# Mutations in a minibinder against a bacterial Rieske protein

The starting design is a helical minibinder of 91 residues that lays its first and fourth helices against a bacterial Rieske (2Fe-2S) protein.

Target sequence: MSEFVAVAQADSVAEGEGRTVEVRGRRFALWRVEGAFHAIDDACPHRGGPLGAGVLQDGRVHCPLHGWAFDPRTGACLSNPERPVACYPTKVEDGVVWIDLQSSQNV

Starting design: PPITAEELEREAEAFARYSFAAGRYFYRLLREAGVEVTEEEAARALASDDGREFRRLERRAGNLPVLPELREGYRDKKAEFERLVREYEAR

All structures and binding effects described here are computational predictions, and none has been measured.

Along helix 1, binder R17 hydrogen bonds to the backbone of target L56. Binder Y18 lies against target P64 and G67 and hydrogen bonds to the backbone of L65. Further along, binder A21 rests on target G54, and binder Y25 covers target P50, P64 and L65. From helix 4, binder V66 and L70 meet target L65, while binder E69 forms a salt bridge with target R47 and a hydrogen bond from its own backbone to target H66. Mutated positions always belong to the binder, and each trial is compared with the working design, the best one so far.

Trial 1. The binder is changed from L to W at position 70, and the predicted result is impaired binding. The leucine sits against target L65, whereas the tryptophan variant cannot be placed reliably on the target. An indole is probably too bulky for this contact between two leucines, and L70 stays.

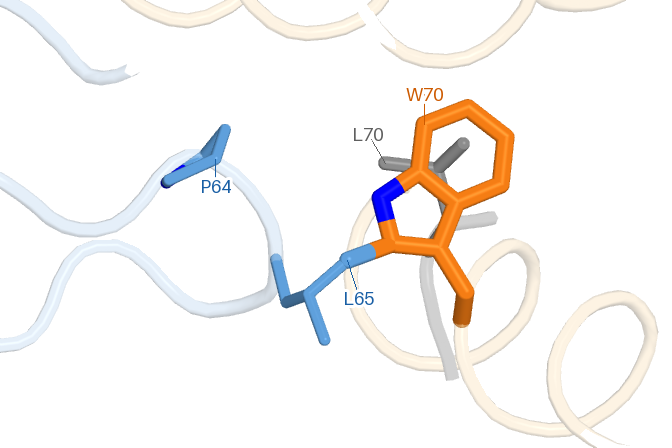
L to W at position 70 beside target P64 and L65, with the old side chain in gray, the new one in orange and target residues in blue. Dashes in these pictures mark polar contacts in a single prediction; the text goes by what most predictions agree on, which may be fewer bonds.

Trial 2. The expected effect of V to W at position 66 is that binding gets weaker. This valine also leans on target L65, and again the variant has no dependable pose. A compact side chain seems to fit better here, so V66 is kept.

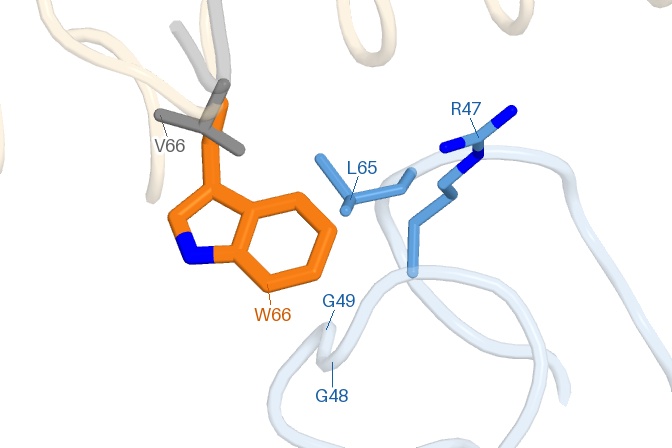
V to W at position 66, laid onto the earlier design's pose, with target R47, G48, G49 and L65.

Trial 3. With A to R at position 21 and A to V at position 22, interaction with the target is predicted to be disfavoured. Binder A21 rests on target G54, and binder A22 only grazes target P64. The variant's placement is uncertain. A helix this close to the target's backbone may have little room for larger side chains, but either mutation could be responsible. Both alanines remain.

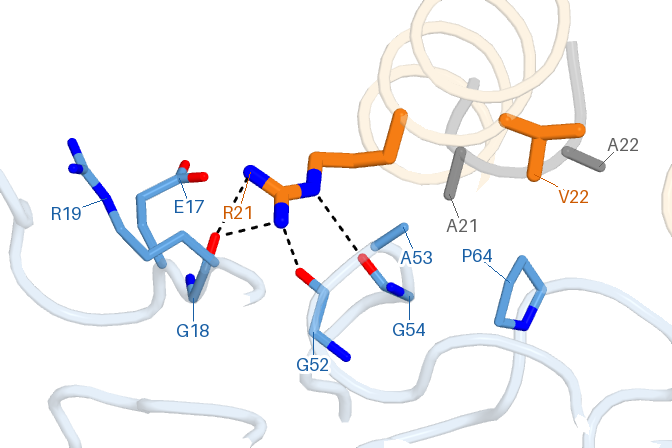
A to R at position 21 and A to V at position 22, with nearby target residues including A53, G54 and P64.

Trial 4. The variant with G to W at position 73 is expected to lose affinity. The glycine just brushes target L65 and H66, and with tryptophan no clear binding mode emerges. The large ring may hold helix 4 away from that loop, and the mutation is dropped.

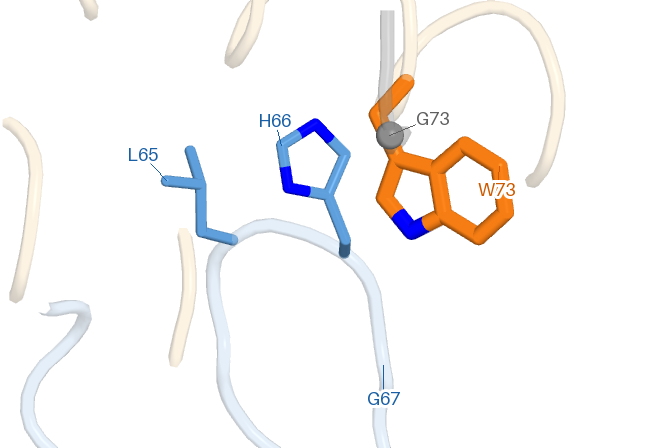
G to W at position 73, next to target L65, H66 and G67.

Trial 5. With A to R at position 12 and E to R at position 13, predicted binding is stronger than in the working design. Binder A12 has no persistent contact, binder E13 only skims target Q57, and neither arginine finds a steady partner, so the contacts do not explain the gain. Added positive charge may suit a target that is acidic overall. Both mutations enter the working design.

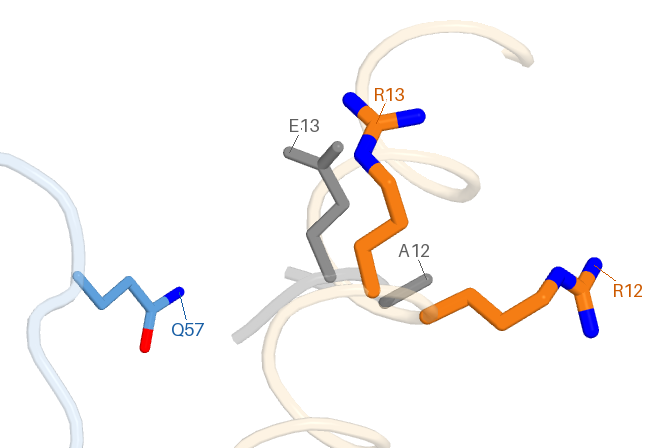
A to R at position 12 and E to R at position 13, shown with target Q57.

Trial 6. Changing N to D at position 63 and K to R at position 77 has essentially no net effect on computed binding. Position 63, in a loop, makes no lasting contact with either side chain. On helix 4, the new R77 comes just within reach of target H66 and G67, apparently too lightly to matter. Neither mutation is kept.

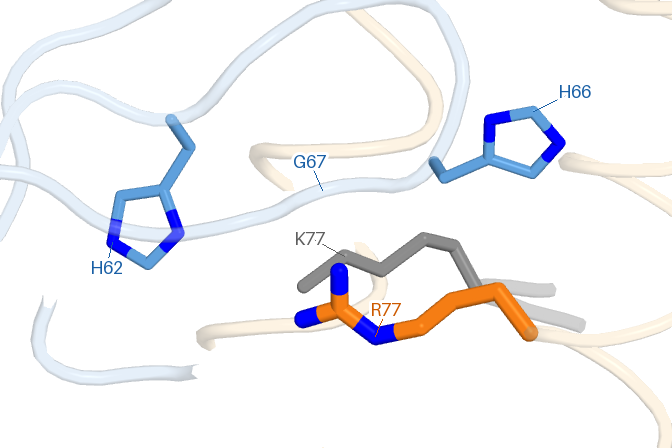
K to R at position 77, with target H62, H66 and G67.

Trial 7. The predicted effect of R to E at position 71 is that binding gets neither stronger nor weaker. Neither residue engages the target from this spot on helix 4, which probably explains why a charge reversal is tolerated. The working design retains R71.

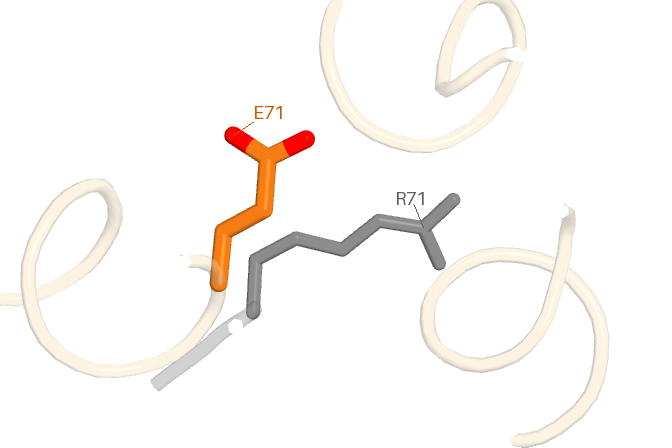
R to E at position 71, with no target residue near enough to draw.

Trial 8. Under Y to R at position 25 and Y to F at position 74, the modelled interaction is strongly disfavoured. Binder Y25 spreads over target P50, P64 and L65, while binder Y74 has only a glancing contact with that leucine. The variant finds no convincing pose. Charged arginine looks a poor match for this nonpolar patch, although its effect is not isolated. Both mutations are discarded.

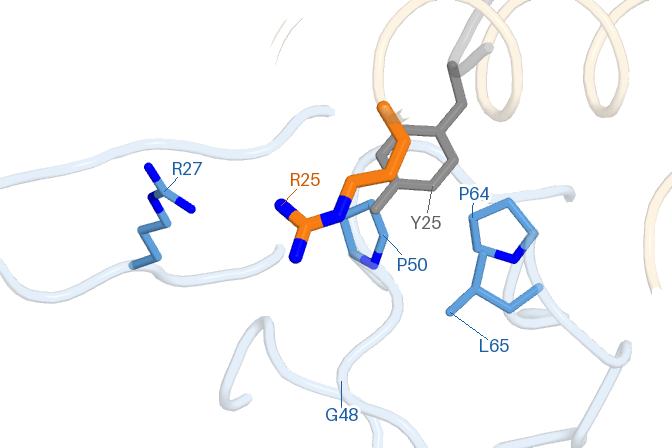
Y to R at position 25 among target R27, G48, P50, P64 and L65.

Trial 9. The variant with Y to F at position 25 and Y to E at position 74 is predicted to lose a great deal of affinity. Its position on the target is unresolved. Phenylalanine keeps the ring that met the target's prolines, so the cost may come from the missing hydroxyl, from a carboxylate replacing a ring near target L65, or from both. The two tyrosines stay.

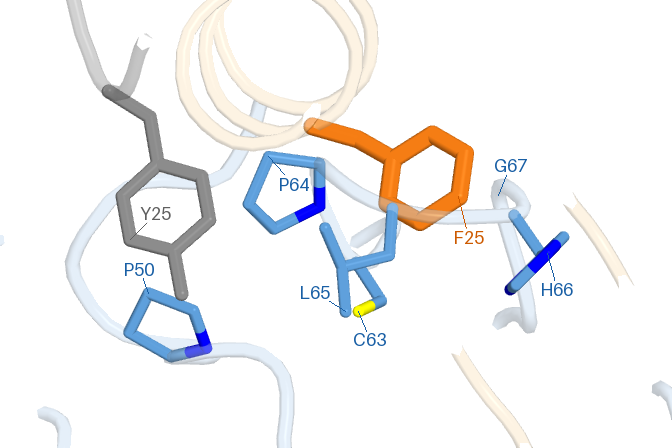
Y to F at position 25, overlaid on the earlier design's pose, with target P50 and C63 through G67.

Trial 10. With T to S at position 4 and K to R at position 77, computed binding is about as strong as in the working design. Loop position 4 has no stable contact before or after. R77 this time grazes target Q57, a different neighbour from those in trial 6, which suggests it has no settled partner. The working design is unchanged.

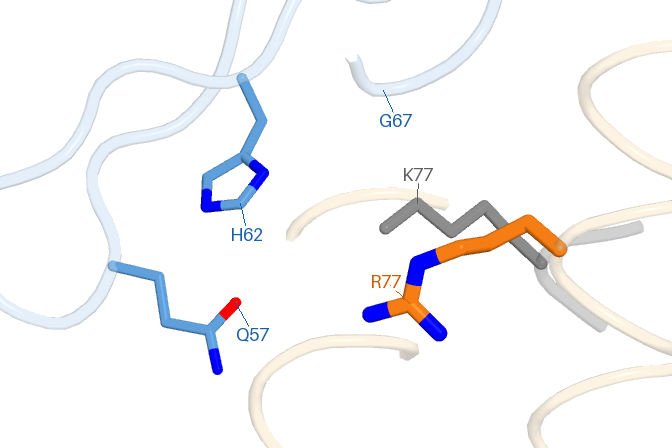
K to R at position 77, with target Q57, H62 and G67.

Trial 11. The binder takes Y to R at position 25 and K to Q at position 77, and what follows is a severe predicted impairment. The ring covering target P50, P64 and L65 is gone, and no trustworthy pose remains. Since binder K77 has no steady contact to lose, and trial 8 shares the arginine, position 25 is the likelier cause. Neither mutation goes forward.

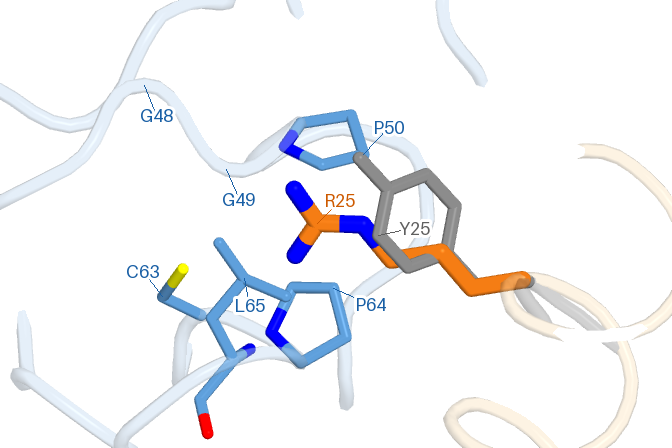
Y to R at position 25, placed on the earlier design's pose, near target P50, P64 and L65.

Trial 12. The effect of A to I at position 21 and E to D at position 69 is that predicted binding gets weaker. In the working design, E69 lies against target R47 and H66 and pairs with the arginine's charge. The variant cannot be positioned with confidence. The shorter aspartate may fall short of target R47, or isoleucine may crowd target G54, in keeping with trial 3. Both are set aside.

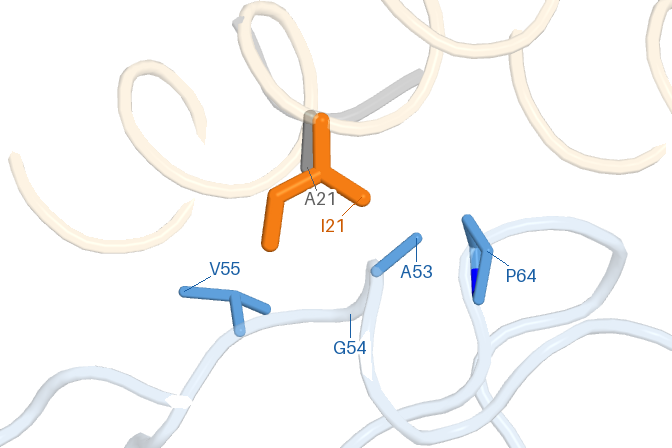
A to I at position 21, superposed on the earlier design's pose, with target A53, G54, V55 and P64.

Trial 13. With A to Y at position 14 and P to A at position 68, the interaction is predicted to be strongly favoured. Where alanine made no regular contact, Y14 reaches from helix 1 onto the target's strand residues V55, Q57 and H62, and hydrogen bonds to the histidine. This added surface plausibly supplies the gain. Position 68 stays out of steady contact, but removing a proline could also help by stabilising helix 4. Both mutations join the working design.

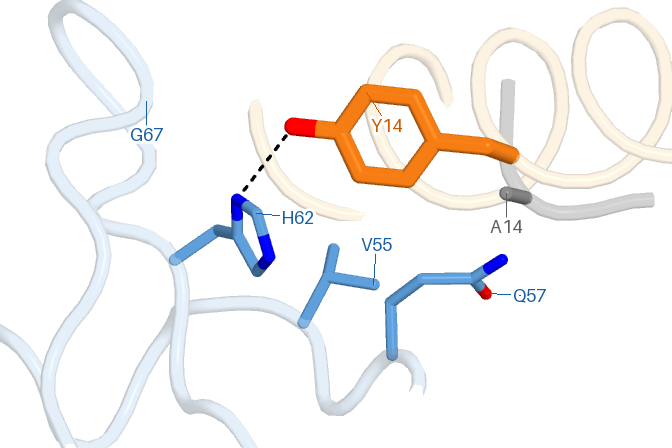
A to Y at position 14, with target V55, Q57, H62 and G67.

Trial 14. The variant with R to A at position 17 is expected to gain affinity. In the working design, the arginine lies on target V55 and hydrogen bonds to Q57, whereas alanine simply nestles against both. Its neighbours change partners too. Binder R13 gains a salt bridge to target D58, and binder Y14 now touches and hydrogen bonds to that aspartate, giving up its bond to target H62. Binder Y18 loses a hydrogen bond to the backbone of target P64. The smaller side chain seems to let helix 1 settle into a better overall fit, and A17 is carried forward.

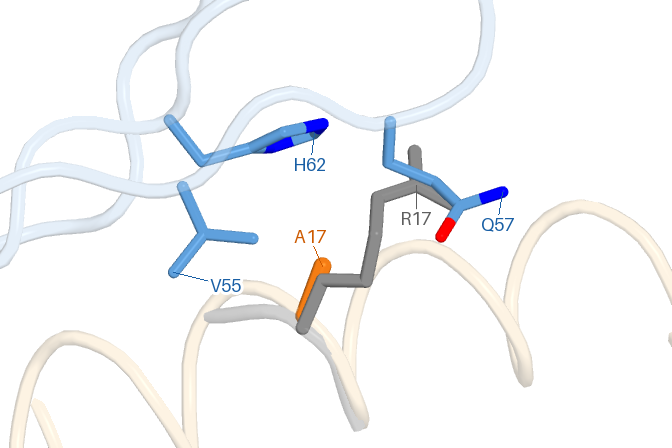
R to A at position 17, with the old binder laid onto the new pose beside target V55, Q57 and H62.

Trial 15. With R to S at position 24, modelled binding is far weaker than in the working design. The arginine extends from helix 1 to hydrogen bond with the backbone of target A53 and G54. Serine, presumably too short, holds no contact. The bond from binder Y14 to target D58 also disappears, suggesting that R24 helps position the whole helix. R24 is retained.

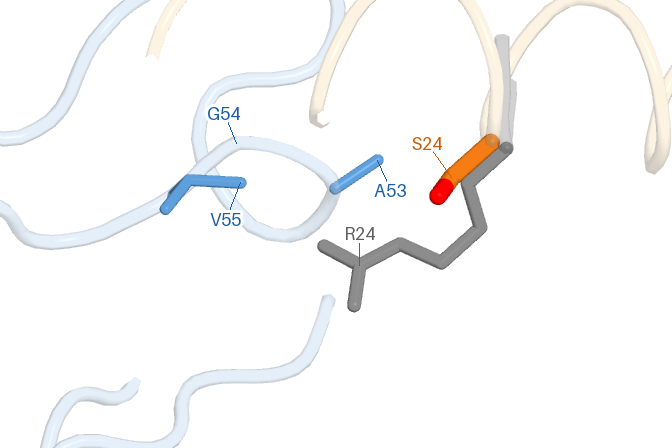
R to S at position 24, with target A53, G54 and V55.

Trial 16. Changing Y to Q at position 18 and E to Q at position 69 greatly impairs predicted binding. Binder Y18 lies along target P64 through G67 and hydrogen bonds to the L65 backbone, while glutamine meets only target H62 and G67. Neutral Q69 loses the salt bridge to target R47 and the hydrogen bond to H66, leaving only faint contacts. Binder R24 also lets go of the target A53 backbone. Both helices lose contacts, so either mutation could contribute, and neither is kept.

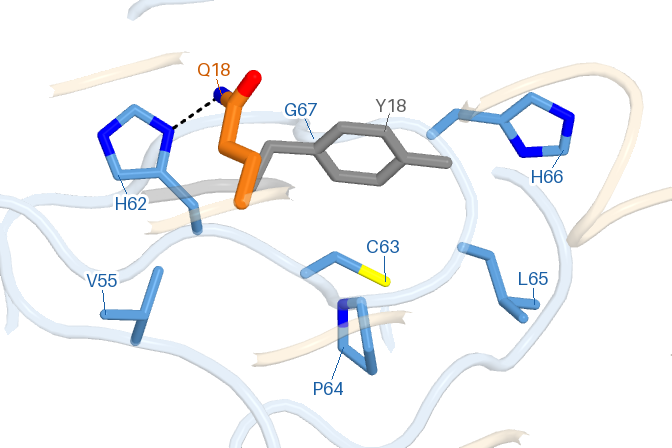
Y to Q at position 18, with target V55 and H62 through G67.

The best design overall comes from trial 14 and is predicted to bind far better than the start. It carries R12, R13, Y14, A17 and A68.

Final design: PPITAEELERERRYFAAYSFAAGRYFYRLLREAGVEVTEEEAARALASDDGREFRRLERRAGNLPVLAELREGYRDKKAEFERLVREYEAR

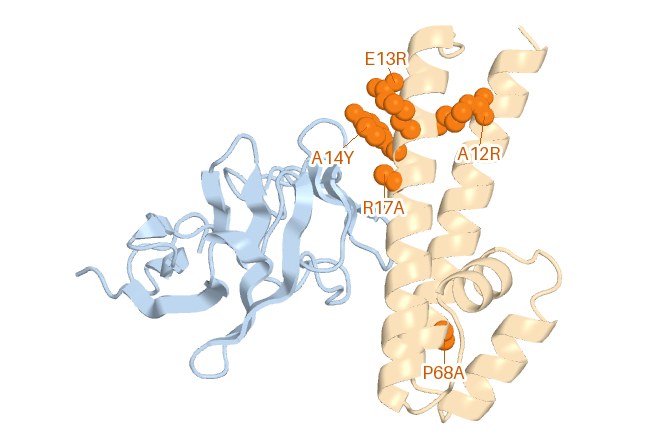
The whole final complex, with the target in pale blue, the binder in pale orange and side chains that differ from the start as orange spheres.

The predictions favour a binder that surrounds the target's P64, L65 and H66 loop. On the binder, that means tyrosines at 18 and 25, moderately sized aliphatic residues at 66 and 70, and a glutamate at 69 reaching target R47, though positions 18, 25 and 69 are tested only in paired mutations. Helix 1 extends the interface with a tyrosine at 14 against target Q57, D58 and H62, an arginine at 13 pairing with D58, and an arginine at 24 long enough to reach the target backbone. Between them, alanines at 17 and 21 appear to allow a close approach, with binder F20 also resting on target V55.

The predictions disfavour tryptophan at binder positions 66, 70 or 73 and serine at 24. With less certainty, they also argue against bulk at 21, arginine at 25, losing the ring at 18, and shortening or neutralising the acid at 69.